The starting design is a 73-residue minibinder that lays two helices against a response regulator from Alphaproteobacteria. All structures and shifts in binding described here come from computation, not experiment.

Target sequence: MRGLHVLLALKNTQAAESLKDILMRQQISVFAAANNRDAVEKMLDHSYNLIVIDEHFPDLGGIDFCRFLRLTNSPMAVAPIIFGLYEPDQKKVLQARDAGATKLVVMPFSAASLMKAIEAAAMDPRAIVQHTSYNGPDRRTRKVPPPGGVERRKTSPTLIDRATQHRILKSV

Starting design: NLERAKKLLKKVRRWKKQLGEFAERREEGFEELDEEYDEEYEEIREEFRQFLKILRKFLKTMEEELEEAIKKQ

Backbone model:
Amino acid sequence: MRGLHVLLALKNTQAAESLKDILMRQQISVFAAANNRDAVEKMLDHSYNLIVIDEHFPDLGGIDFCRFLRLTNSPMAVAPIIFGLYEPDQKKVLQARDAGATKLVVMPFSAASLMKAIEAAAMDPRAIVQHTSYNGPDRRTRKVPPPGGVERRKTSPTLIDRATQHRILKSV
Amino acid sequence: NLERAKKLLKKVRRWKKQLGEFAERREEGFEELDEEYDEEYEEIREEFRQFLKILRKFLKTMEEELEEAIKKQ
Repeated sequence: MRGLHVLLALKNTQAAESLKDILMRQQISVFAAANNRDAVEKMLDHSYNLIVIDEHFPDLGGIDFCRFLRLTNSPMAVAPIIFGLYEPDQKKVLQARDAGATKLVVMPFSAASLMKAIEAAAMDPRAIVQHTSYNGPDRRTRKVPPPGGVERRKTSPTLIDRATQHRILKSV
Repeated sequence: NLERAKKLLKKVRRWKKQLGEFAERREEGFEELDEEYDEEYEEIREEFRQFLKILRKFLKTMEEELEEAIKKQ
């Protein structure tokens, strides 16, 4: 996938380096961060238009890193986020979706599972919601009550439609 | 190097300020709701407050470490 600039935020650095090598053969620019502090430093130097996080990403953990990305004033606030869960359960799934993840994948990542997730995340049709109660892909069309209670708010959310999202991410 | 540390410090300070402002807007937004809401919604609000507290502490620690590194130059 040409034009992708991917940040890998995985706990297992050896696995991250192996996945990075495979993805670069697919003409994907890939950067691996060892922990949240390293990721923040890399964000000073580069913008990324797709992020891969596992739930055990060091320092803050993967969930809180995902939440942080959605609150930045950068392309990463609207980028697809692939989130890896170890031994997923209902609570972990809901937590990851509430944090603003785009696609959930069962860990560990293989090259095949990650490529499939990248393709699915890149083609996700949902607008990005930005509001004090929730930041991430719009959840209203799934007929599941949003955890943030968008329908209970008096302030309107900001919606970043697909065209605007694409323009922001292409500028990376 | 010194210039990179200064750039990162400026960015960290900006993010800290933005998170403080976001936290205030979030609380003001909830108080504006004329609300009937369940206990699950309140748990989600509290979880997010704890996240903001943890994140602001993380950035404060990073800020302090950068300030010390620059001071030693």

On the binder's first helix, Leu8, Trp15, Leu19 and Phe22 cover a largely nonpolar strip that includes the target's Val40, Met43, Leu44, Phe68 and Leu71. The second helix adds Phe51, Leu55, Phe58 and Met62. Salt bridges join binder Arg4, Glu47 and Glu65 to target Asp45, Arg67 and Arg37, respectively. Each variant alters the working design, the best binder so far by prediction.

## Variant 1

What comes of changing phenylalanine 22 to methionine and leucine 33 to glutamine?

Prediction: The variant ranks about the same and is not kept. Met22 still touches the target's Leu71 but leaves Thr132, while Gln33 lets go of the target's Arg152–Lys154 loop. These contacts appear dispensable here.

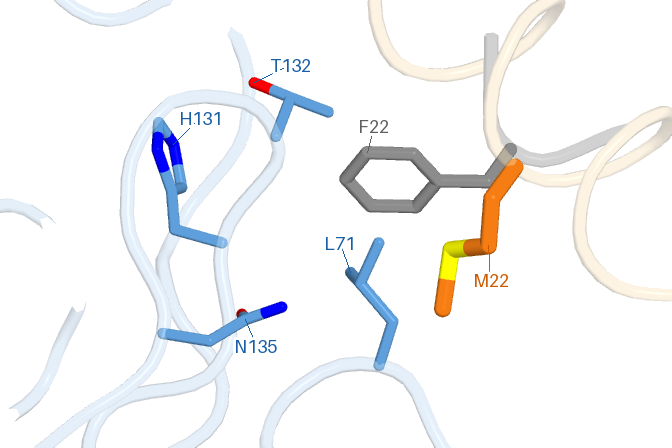
Phenylalanine 22 to methionine near target Leu71 and Thr132, with the old side chain gray, the new one orange and target residues blue. In every panel, a dashed line is a polar contact in that particular model; a bond that most other predictions lack is treated as absent in the text.

## Variant 2

What about arginine 26 to asparagine with leucine 33 to asparagine?

Prediction: Predicted affinity holds steady, so the working design stays. Asn26 preserves the hydrogen bond to the backbone of target Thr132, which needs no positive charge. In the binder's loop, Asn33 touches only target Arg153.

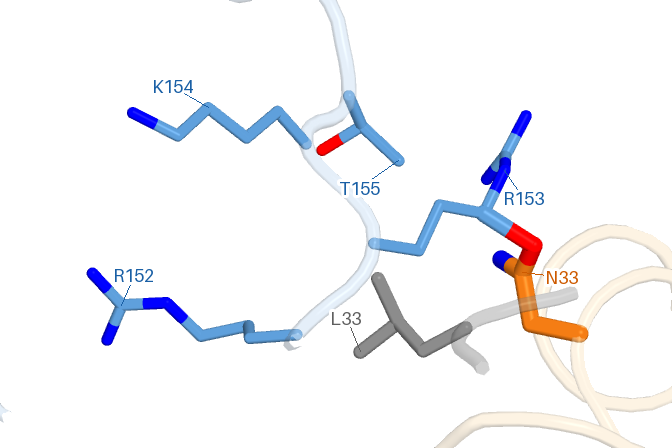
Leucine 33 to asparagine beside target Arg152, Arg153 and Lys154.

## Variant 3

How does the binder fare with arginine 4 to tyrosine and glutamine 18 to tryptophan?

Prediction: It ranks worse, and both changes are dropped. Tyrosine cannot reproduce Arg4's salt bridge to target Asp45, and tryptophan adds bulk where Gln18 only grazes target Asn73. No reliable placement emerges, leaving the cause uncertain.

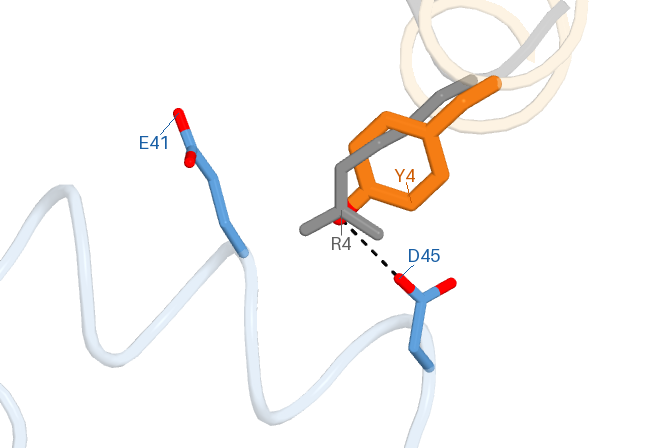
Arginine 4 to tyrosine near target Glu41 and Asp45.

## Variant 4

What follows from arginine 14 to lysine, tryptophan 15 to phenylalanine and methionine 62 to phenylalanine?

Prediction: This is a far poorer predicted binder and is set aside. In the working design, Trp15 covers the target's Val40, Met43 and Phe68, Met62 meets its Arg37 and Val40, and Arg14 has no lasting partner. The variant's position on the target is too uncertain for contacts to explain the drop.

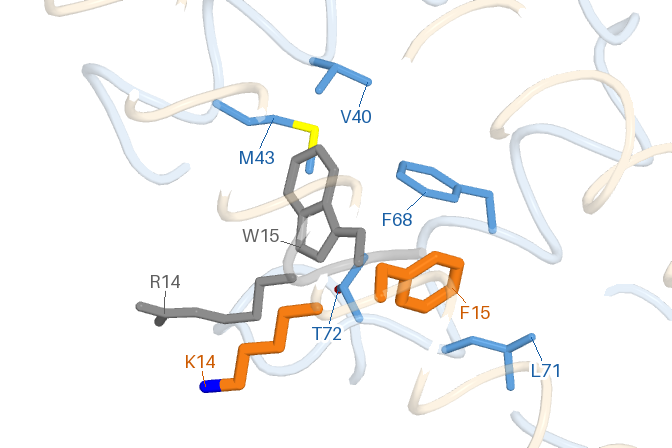
Tryptophan 15 to phenylalanine and arginine 14 to lysine, with target Val40, Met43 and Phe68.

## Variant 5

What happens with glutamate 43 to lysine, isoleucine 44 to aspartate and glutamate 47 to aspartate?

Prediction: Predicted affinity rises, and this becomes the working design. On the second helix, Asp47 keeps the salt bridge to target Arg67 but loses the hydrogen bond to Gln95. Binder Lys43 and Asp44 make no stable contact with the target, so the interface offers no clear reason for the gain.

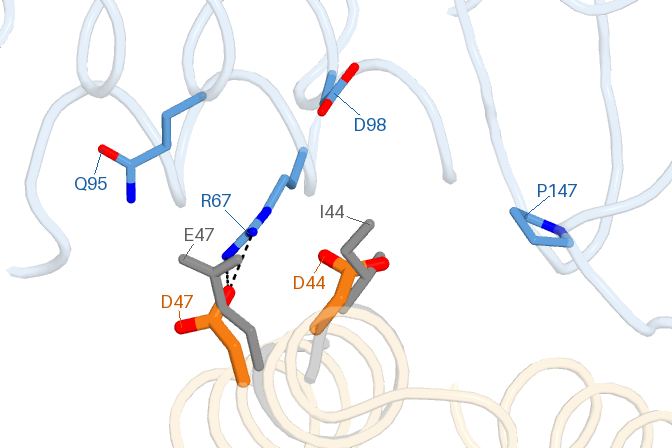
Isoleucine 44 to aspartate and glutamate 47 to aspartate near target Arg67, Gln95 and Asp98.

## Variant 6

What is the effect of leucine 8 to tyrosine and glutamate 32 to arginine?

Prediction: The pair ranks worse and is discarded. Tyr8 hydrogen-bonds to target Asp45, but the binder shifts and its Arg4 loses that partner. Reversing the charge at position 32 also removes a salt bridge to target Lys154. Either the larger ring or the reversal could be responsible.

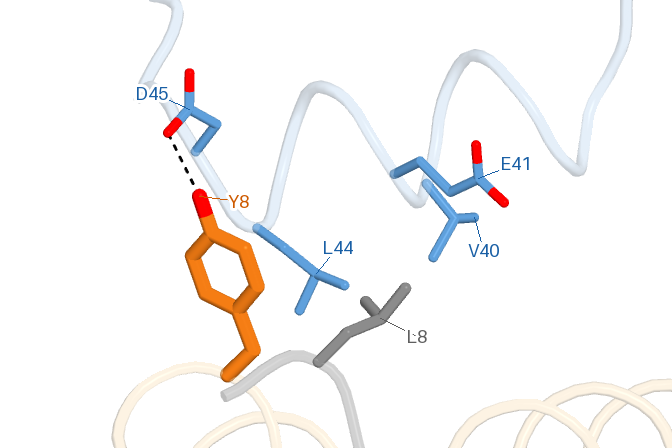
Leucine 8 to tyrosine beside target Glu41, Leu44 and Asp45.

## Variant 7

Where do phenylalanine 22 to valine, glutamate 32 to phenylalanine and leucine 33 to serine leave the design?

Prediction: Predicted affinity falls sharply, and none is retained. The small Val22 reaches target Leu71 but not Thr132, while Phe32 and Ser33 release the target's loop. Variant 1 tolerates similar losses at positions 22 and 33, which casts suspicion on the missing bridge to target Lys154 or on valine's weak preference for helices.

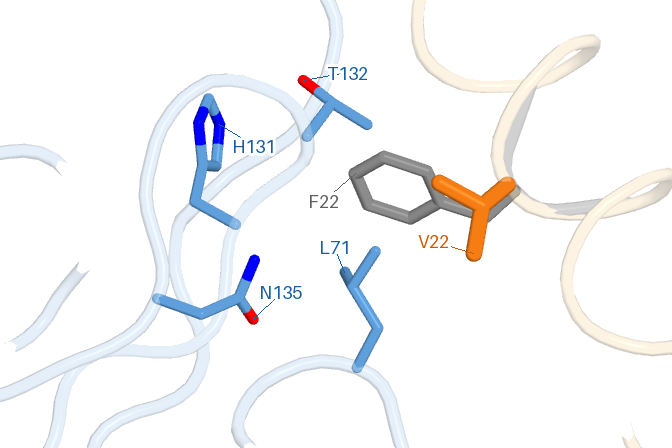
Phenylalanine 22 to valine near target Leu71 and Thr132.

## Variant 8

How do arginine 4 to lysine and phenylalanine 58 to histidine play out?

Prediction: The result is a poorer predicted binder and is not adopted. Lys4 only brushes target Asp45. The binder shifts, with His58 hydrogen-bonding to target Glu41 and leaving Asn36 and Leu60. The new bond may not make up for the lost packing and salt bridge.

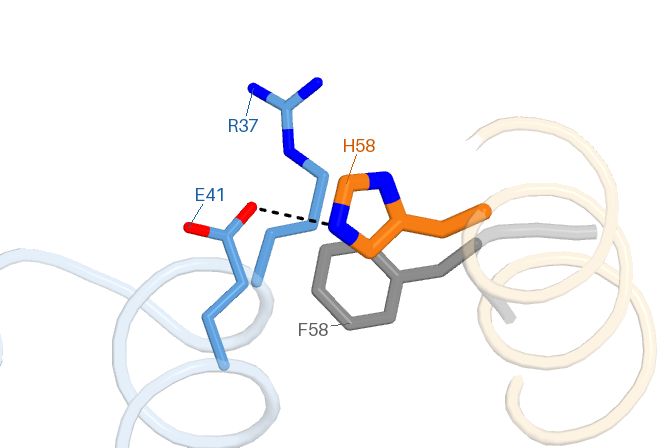
Phenylalanine 58 to histidine by target Arg37 and Glu41, with the old binder laid onto the new pose.

## Variant 9

What do lysine 11 to leucine and isoleucine 54 to arginine bring?

Prediction: The variant ranks better, and both changes carry forward. Leu11 gives up a hydrogen bond to the backbone of target Met43 but offers Leu44 a fully nonpolar neighbor. Where Ile54 only skims target Leu60, Arg54 forms a salt bridge with target Asp64, despite the positive Arg67 nearby. Either change could contribute.

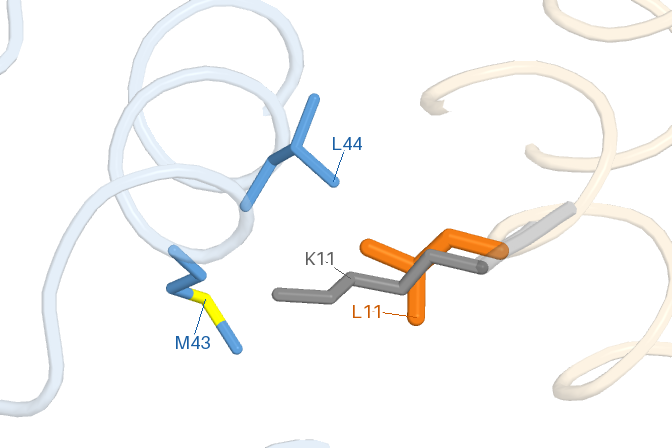
Lysine 11 to leucine beside target Met43 and Leu44.

## Variant 10

What results from arginine 26 to lysine, methionine 62 to glutamine and glutamate 65 to alanine?

Prediction: Predicted affinity is much lower, so the working design stands. Lys26 adds a hydrogen bond to the backbone of target His131, and Gln62 adds one to Arg37. However, Gln62 leaves target Val40, and Ala65 cannot form the salt bridge to Arg37. Those losses plausibly outweigh the new bonds.

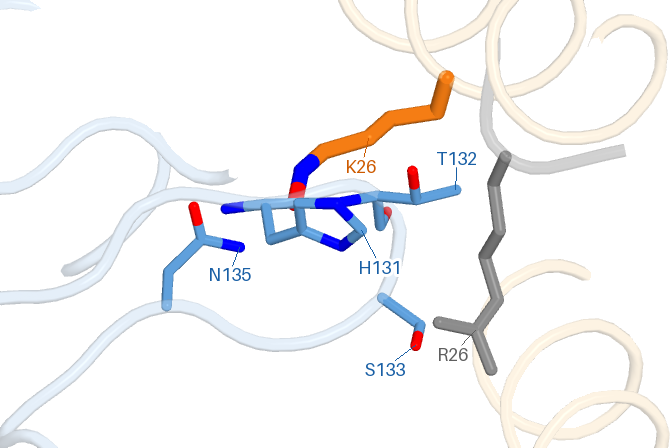
Arginine 26 to lysine near target His131 and Thr132.

## Variant 11

How does tryptophan 15 to phenylalanine do alongside arginine 26 to asparagine?

Prediction: The ranking hardly moves, and the pair is not taken up. Phe15 covers the same target residues as tryptophan, namely Val40, Met43, Phe68 and Thr72, so the smaller ring seems sufficient. Asn26 again holds the backbone of target Thr132.

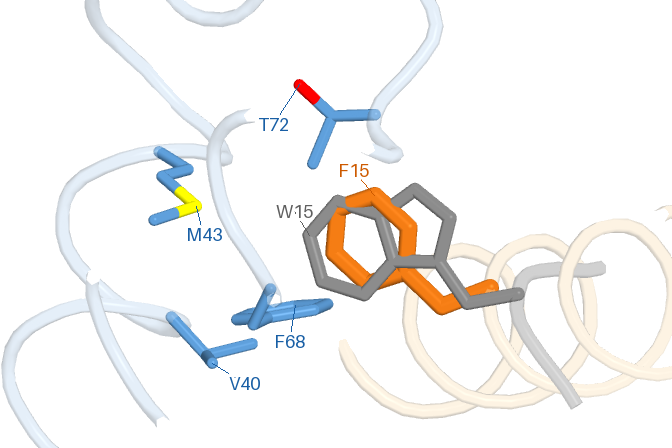
Tryptophan 15 to phenylalanine among target Val40, Met43, Phe68 and Thr72.

## Variant 12

What about leucine 11 to isoleucine, phenylalanine 58 to histidine and glutamate 65 to asparagine?

Prediction: This combination ranks far worse and is dropped. Ile11 stays on target Leu44, but the binder shifts, His58 loses target Asn36, Arg37 and Val40, and the neutral Asn65 has no partner. Releasing Arg37 from two positions at once is a likely cost.

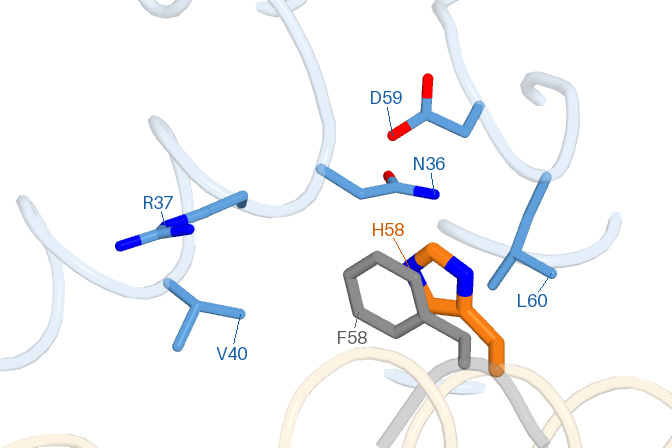
Phenylalanine 58 to histidine with target Asn36, Arg37, Val40, Asp59 and Leu60.

## Variant 13

What happens when tryptophan 15 to phenylalanine is paired with glutamine 18 to methionine?

Prediction: This is a better predicted binder and becomes the working design. Phe15 retains target Val40, Met43 and Phe68 while leaving Thr72. Unlike the glutamine, the flexible, nonpolar Met18 settles against target Leu71 and Thr72. Since Phe15 brings no gain in variant 11, methionine is the likelier contributor, though it is not tested alone.

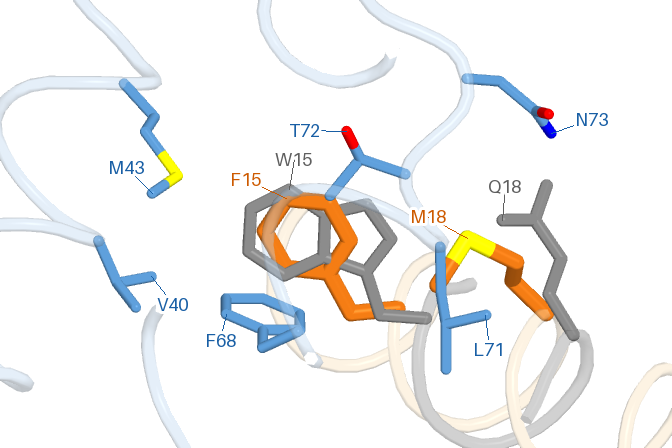
Tryptophan 15 to phenylalanine and glutamine 18 to methionine, with target Phe68, Leu71 and Thr72.

## Variant 14

What comes of phenylalanine 48 to alanine and glutamate 65 to aspartate?

Prediction: Predicted affinity is essentially unchanged, and neither change is kept. Ala48 gives up most of the ring's contact with target Arg67, apparently at little cost. Asp65, though shorter than glutamate, still forms the salt bridge to target Arg37.

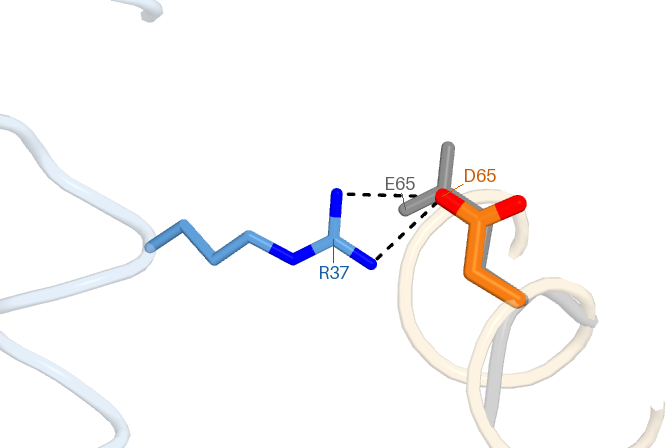
Glutamate 65 to aspartate beside target Arg37.

## Variant 15

How does the design respond to arginine 26 to leucine with glutamate 65 to aspartate?

Prediction: It ranks level with the working design, which stays. Leu26 rests on target Thr132 without the hydrogen bond, suggesting that bond is optional. Asp65 again pairs with target Arg37.

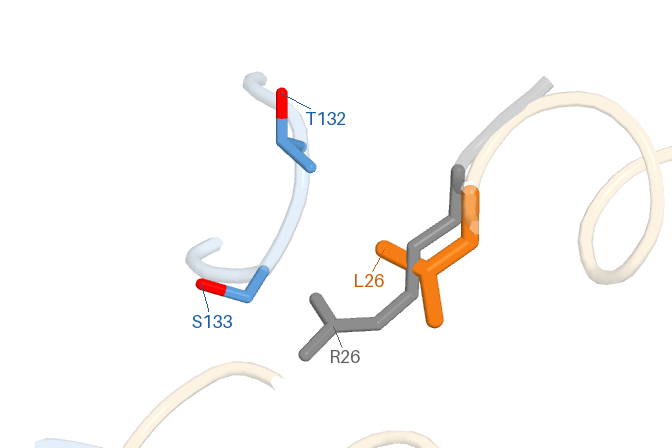
Arginine 26 to leucine near target Thr132 and Ser133.

## Variant 16

What follows from arginine 26 to leucine, methionine 62 to phenylalanine and lysine 72 to alanine?

Prediction: The variant is a comparable predicted binder and is not carried forward. Phe62 matches methionine's contacts with target Arg37 and Val40, Leu26 stays on target Thr132, and binder position 72 remains off the interface. Phe15 and Phe62 coexist here, so variant 4's drop may involve Lys14 or that earlier sequence context.

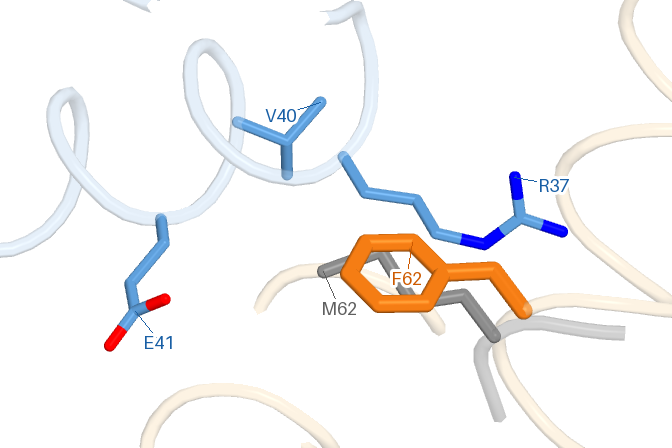
Methionine 62 to phenylalanine by target Arg37 and Val40.

## Variant 17

What is the effect of phenylalanine 22 to tryptophan and glutamate 65 to arginine?

Prediction: Predicted affinity falls, and both changes are set aside. Trp22 gains a hydrogen bond to the backbone of target Leu71 but loses Thr132. Arg65 puts a positive charge beside target Arg37, probably turning attraction into repulsion.

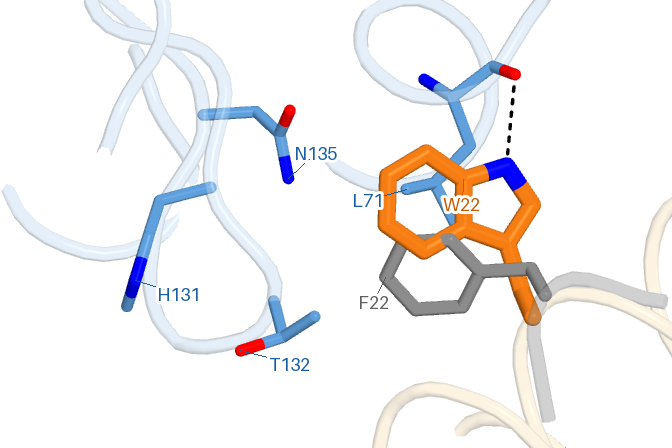
Phenylalanine 22 to tryptophan near target Leu71 and Thr132.

## What the predictions favor

The best design overall is variant 13, which includes the changes from variants 5 and 9. It ranks far better than the starting design, and its interface is modelled with confidence.

Final design: NLERAKKLLKLVRRFKKMLGEFAERREEGFEELDEEYDEEYEKDREDFRQFLKRLRKFLKTMEEELEEAIKKQ

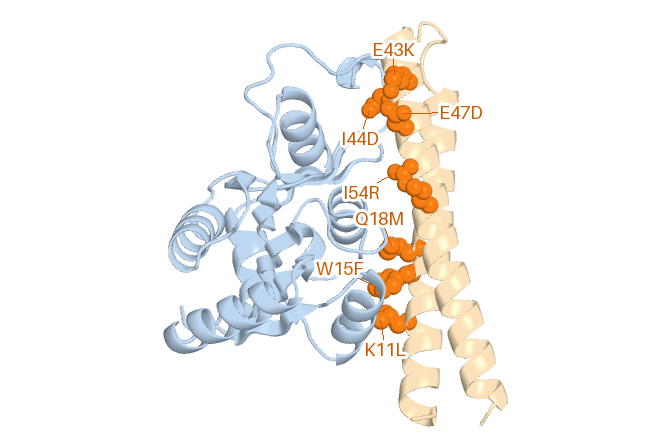
The final complex, with the target pale blue, the binder pale orange and side chains that differ from the start as orange spheres.

The predictions favor nonpolar cover along the target's helices. Binder Leu8 and Leu11 meet target Leu44, an aromatic ring at position 15 spans Val40, Met43 and Phe68, and Met18, Leu19 and Phe22 gather at Leu71. Binder Phe51 and Leu55, never varied, extend that cover. Near target Arg37, the preference is for phenylalanine at binder position 58 and methionine or phenylalanine at 62.

Around this core, the predictions favor complementary charges: arginine at 4 for target Asp45, arginine at 54 for Asp64, and glutamate or aspartate at 65 for Arg37. Binder positions 26, 33 and 48 look more permissive.

Changes to avoid include removing the negative charge at binder position 32 or 65, replacing Arg4, and introducing Tyr8 or His58. Each appears only in poorer predicted binders, though always alongside other changes. Several of those variants gain hydrogen bonds, which seem a poor trade on this surface for close packing and well-placed salt bridges.